Client: The target is a VWFA domain-containing protein from Desulfovibrio desulfuricans: MRHGQPVPVMFDIRASGGTPLAGALWWVLQTMLPLKEQRKMILVITDGMPDNPLAANNAIGAAQKLGFEVYGLGIRDEHITRLLPHTSKVVNDLSELVPAMFAMLQAALLKGGEV

My starting minibinder is: FVLLLVLPISDDDDDDDDGGRKLRLIVFIIVASSNGMRRKRFEVEIDIDNIDDNIRALIDRVLSFANN

Consultant: Every structure and effect here is a prediction, with no measurement behind it.

Client: Binder M37 touches target A24, binder D52 meets target F102 and Q106, and binder I59 lies against target V98, M101, F102 and L105. Is the M37H/D52M/I59Y mutant tighter or looser than the start?

Consultant: Far looser, by prediction, so the start remains the reference. No reliable bound arrangement emerges. Tyrosine may crowd the target's hydrophobic helix face, but any of these changes could be responsible.

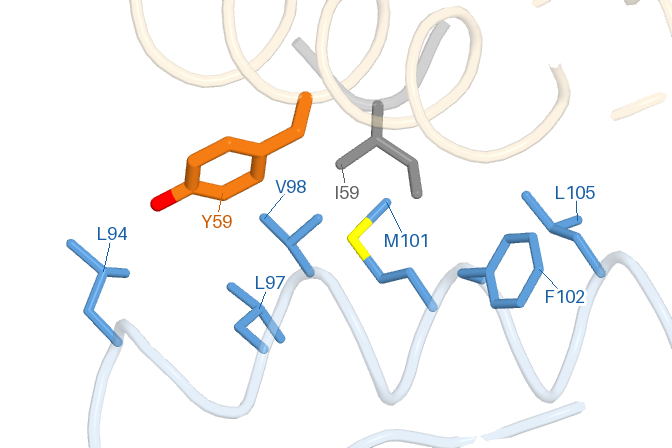
I59Y, with the old side chain gray, the new one orange, and target residues including V98, M101, F102 and L105 blue. Only one of the repeated predictions is pictured each time, with dashes for its possible hydrogen bonds; the text goes by what most predictions agree on, which may be fewer bonds.

Client: Binder L4 touches target A24, L25 and V44; binder P8 meets target M32, L35 and E37; binder S33 grazes target P20. Verdict on L4K/P8I/S33D?

Consultant: Neutral in the prediction, so the reference stays. K4 and D33 lack lasting contacts, and I8 keeps only target M32. New packing by binder I9 and F28 may compensate.

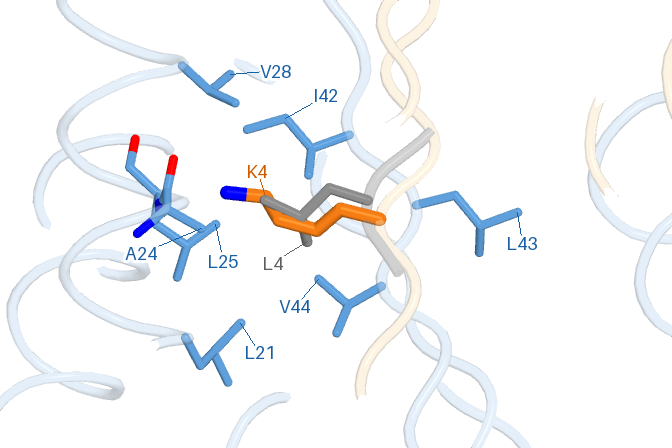
L4K beside target A24, L25 and V44.

Client: I only have budget for mutants that improve binding. Does L23M/G36D/R39K qualify? Binder L23 touches target L109, binder R39 touches target W27, and binder G36 has no regular partner.

Consultant: It doesn't; predicted binding is flat. M23 and K39 keep those contacts, plausibly because both changes are conservative, and D36 stays unengaged.

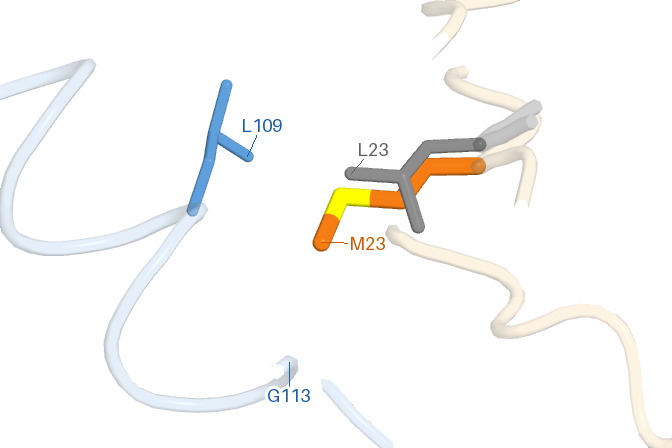
L23M beside target L109 and G113.

Client: Binder L5 packs against target L43 and L105, binder I9 against target R39 and L109, and binder F28 against target M32. Does L5Q/I9V/F28Y bind more tightly than the reference?

Consultant: No; predicted binding is weaker. Positions 5 and 9 lose their packing and their backbone hydrogen bonds to target L43 and R39, while Y28 shifts to target W27 and T31. Polar glutamine and shorter valine may together loosen the pairing between binder and target strands.

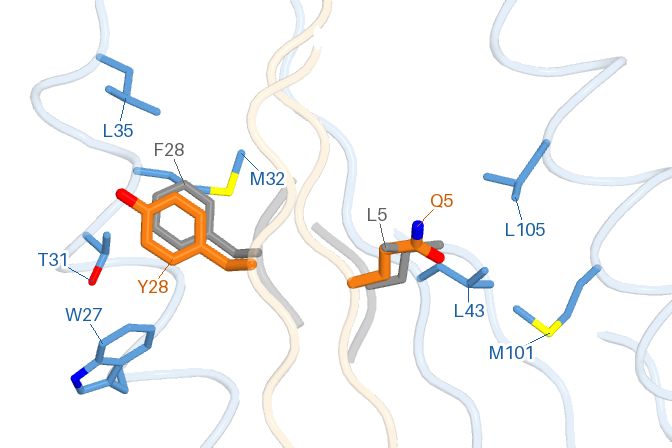
L5Q and F28Y with target W27, T31, M32, L43 and L105.

Client: Binder S10 and I26 only brush target E37, and binder F28 rests on target M32. Relative to the reference, is S10E/I26K/F28Y tighter or looser?

Consultant: Tighter, as modelled, and it becomes the reference. K26 forms a salt bridge with target E37, and Y28 covers target M32 and L35. These gains probably outweigh placing negative E10 near the same glutamate, though no change is isolated.

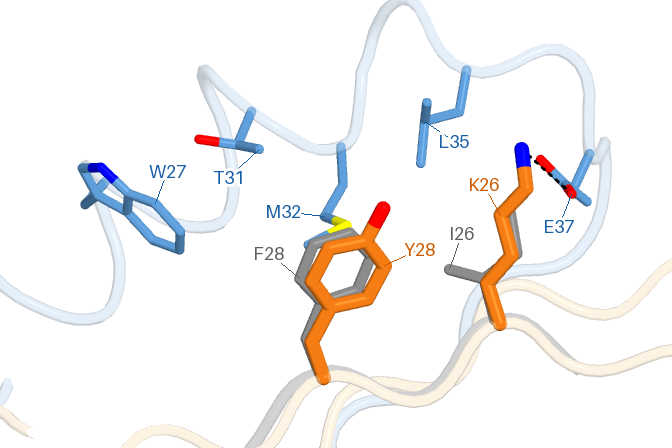
F28Y and I26K with target M32, L35 and E37.

Client: Binder V2 touches target T19, L21 and T46, binder A32 touches target P20, and binder R21 has no stable contact. Verdict on V2I/R21H/A32Q?

Consultant: Predicted neutral. I2 meets target P20 and L21, Q32 skims target P20 and A24, and H21 stays free. Isoleucine probably supplies similar hydrophobic packing.

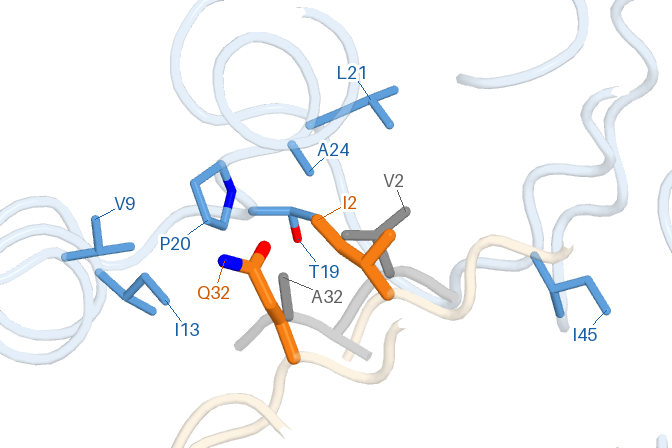
V2I and A32Q near target T19, P20, L21 and A24.

Client: Binder L3 meets target I45 through both packing and a backbone hydrogen bond. Does L3I qualify for my budget?

Consultant: It doesn't; computed binding is level. The hydrogen bond survives without the packing, suggesting that this side-chain contact is dispensable.

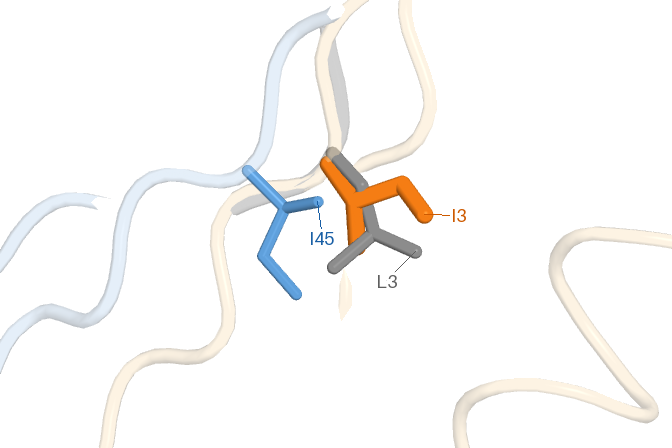
L3I beside target I45.

Client: Binder V6, in the first strand, nestles against target V28, M32 and I42. Does V6T bind more tightly than the reference?

Consultant: No; binding is predicted to weaken. Those contacts persist, though binder V2 loses target T46. Threonine has nearly valine's shape, so the likely cost is burying a hydroxyl among hydrophobic side chains.

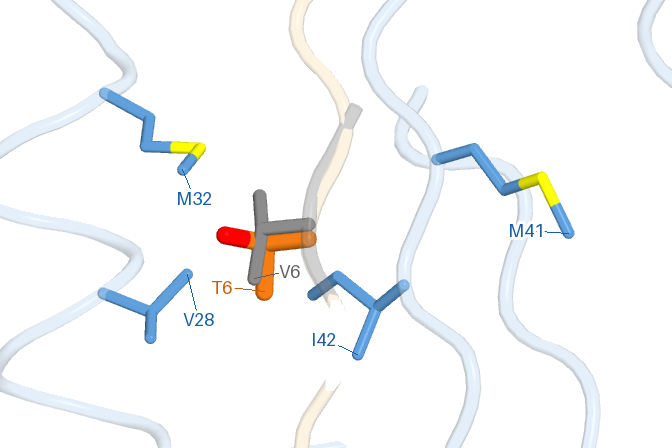
V6T among target V28, M32 and I42.

Client: Back to binder L3, against target I45. Is L3Y tighter or looser than the reference?

Consultant: Looser, as computed. The backbone bond remains, packing against target I45 goes, and binder A32 loses target P20. L3I sheds the I45 packing harmlessly, so tyrosine's bulk may be the trouble.

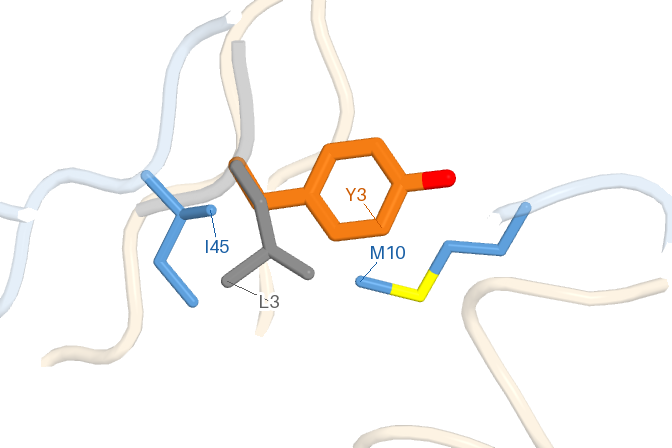
L3Y near target M10 and I45.

Client: Binder A32, in the second strand, rests on target P20. Verdict on A32F?

Consultant: Neutral, by prediction. The ring reaches target P20 and A24, but binder V2 and P8 lose contacts, perhaps cancelling the gain.

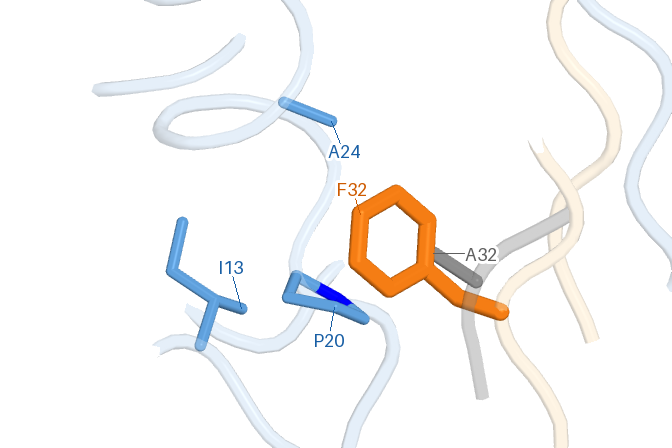
A32F near target I13, P20 and A24.

Client: Binder I9 touches target R39 and L109, binder I48 grazes target L110, and helical binder I55 meets target F102, L105, Q106 and L109. Does I9L/I48M/I55S make my budget?

Consultant: It doesn't; predicted binding goes down. L9 keeps only target R39, S55 keeps only target F102, and M48 brushes target L109 and L110. Reduced hydrophobic cover over the target helix is a plausible cause.

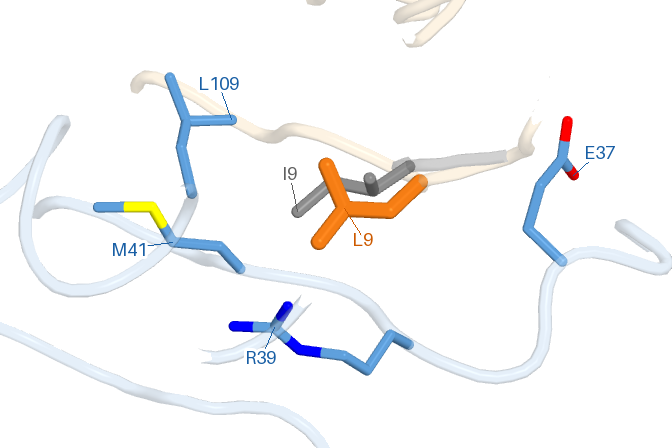
I9L near target R39, M41 and L109.

Client: Binder L3 touches target I45, binder I9 touches target R39 and L109, and binder A32 touches target P20. Does L3A/I9V/A32G bind more tightly than the reference?

Consultant: No; modelled binding is weaker. A3 and V9 retain their backbone bonds, but all three smaller residues lose packing, suggesting that strand pairing needs side-chain support.

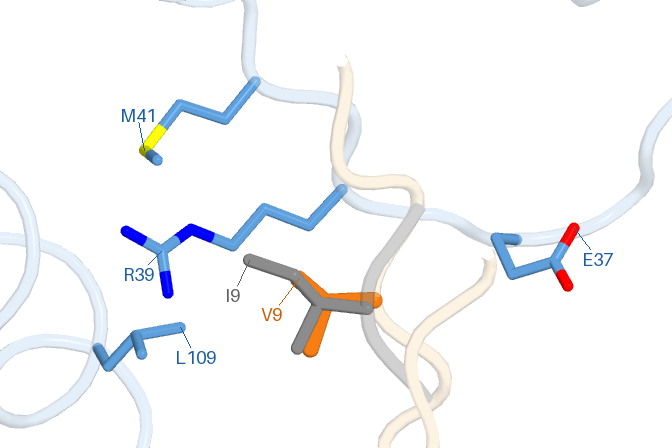
I9V near target R39, M41 and L109.

Client: Binder L4 meets target A24, L25 and V44; binder V6 meets target V28, M32 and I42; binder I9 meets target R39 and L109. Is L4E/V6I/I9P tighter or looser?

Consultant: Much looser, in the prediction. E4 and P9 make only glancing contacts, and I6 keeps just target M32. The backbone bond to target R39 disappears. Proline lacks an amide hydrogen and probably disrupts pairing, while glutamate may suit its hydrophobic surroundings poorly, although the L4K mutant tolerates a charge there.

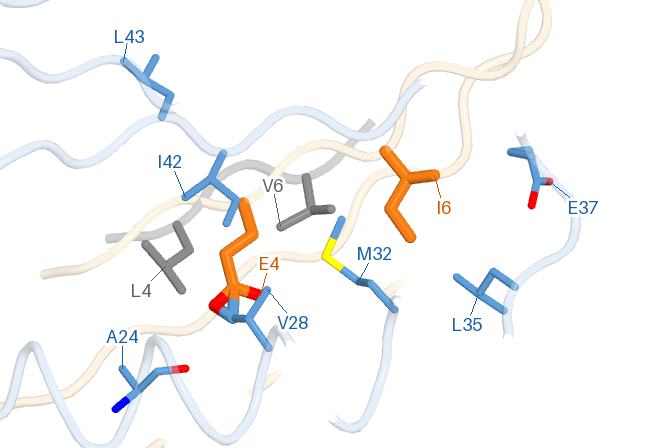
L4E and V6I near target A24, V28, M32 and I42, with the old binder overlaid on the new pose.

Client: Binder F1 lies against target D47 and hydrogen-bonds through its backbone to target T46 and D47. Verdict on F1M?

Consultant: Beneficial, as predicted, so this is the new reference. M1 keeps those bonds and adds one to target T19 and a backbone pairing with target D47. Flexible methionine may let the terminus settle better.

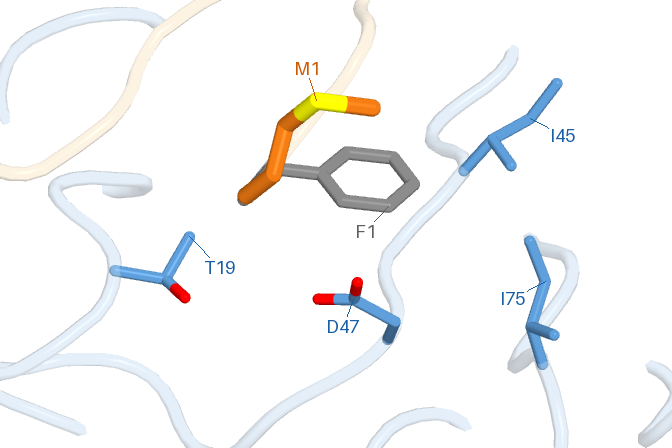
F1M near target T19, I45 and D47.

Client: Binder I9 touches target R39 and L109, the binder's own R39 touches target W27, and binder I55 meets target F102, L105, Q106 and L109. Does I9A/R39Q/I55S qualify for my budget?

Consultant: It doesn't; predicted binding falls sharply. Q39 still touches target W27, but A9 loses its packing and backbone bond, and S55 keeps only target F102. Shrinking both isoleucines probably undermines strand and helix together.

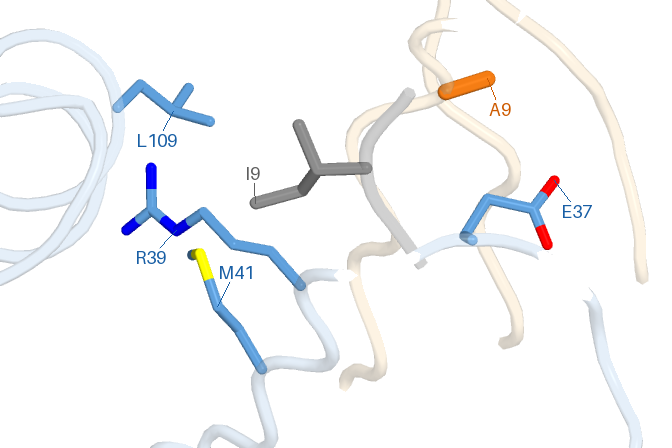
I9A near target E37, R39 and L109.

Client: Binder L3 touches target I45, binder P8 touches target M32, L35 and E37, and binder D12 has no lasting partner. Does L3I/P8A/D12V bind more tightly than the reference?

Consultant: Yes, it is predicted to, and becomes the reference. I3 keeps its backbone bond, A8 touches only target E37, and V12 stays unengaged. The contacts don't explain the gain. Since L3I alone is neutral, removing a strand proline or a negative charge may help.

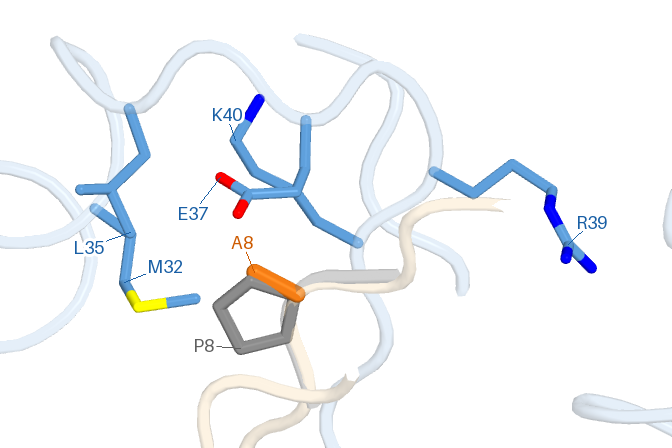
P8A near target M32, L35 and E37.

Client: Binder V6 meets target V28, M32 and I42, binder A8 meets target E37, and binder V62 meets target M101. Is V6A/A8G/V62T tighter or looser?

Consultant: Neither; predicted affinity about matches the reference, which stays. A6 keeps target V28 and M32, G8 makes only faint contacts, and T62 keeps target M101. Given V6T, position 6 may tolerate shrinking better than polarity.

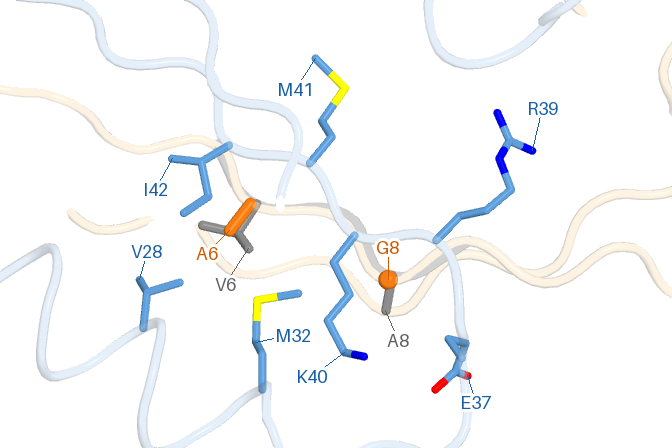
V6A and A8G near target V28, M32, E37 and I42.

Client: Which design is best overall?

Consultant: The one carrying F1M, L3I, P8A, S10E, D12V, I26K and F28Y, predicted to be far better than the start: MVILLVLAIEDVDDDDDDGGRKLRLKVYIIVASSNGMRRKRFEVEIDIDNIDDNIRALIDRVLSFANN

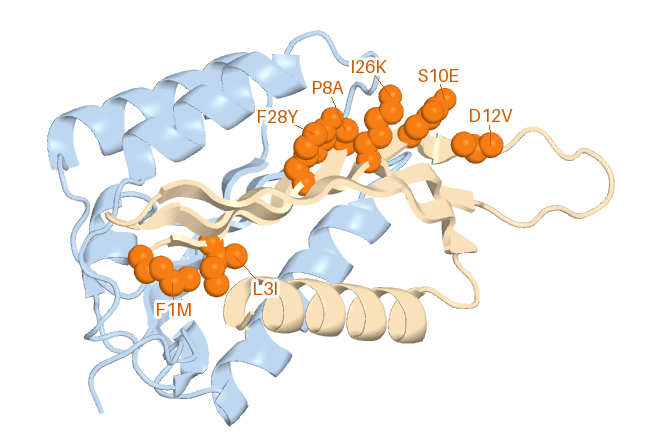
The final complex, with the target pale blue, the binder pale orange and side chains that differ from the start as orange spheres.

Client: What does this target want from a binder?

Consultant: The predictions favor a strand whose positions 3, 5, 7 and 9 pair with the backbone of target I45, L43, M41 and R39, with hydrophobic side chains on both faces. Binder L5 and I9, with helix residues I55 and I59, cover the target helix bearing F102, L105 and L109. Opposite them, a small nonpolar residue at binder position 6 suits target V28 and M32.

They also favor methionine at binder position 1 and, from combined changes only, alanine at 8, lysine at 26 beside target E37, and tyrosine at 28. They disfavor threonine at 6 and tyrosine at 3. Every mutant replacing binder L5, I9, I55 or I59 also fares worse, always alongside other changes, so avoid making those positions smaller, polar or proline.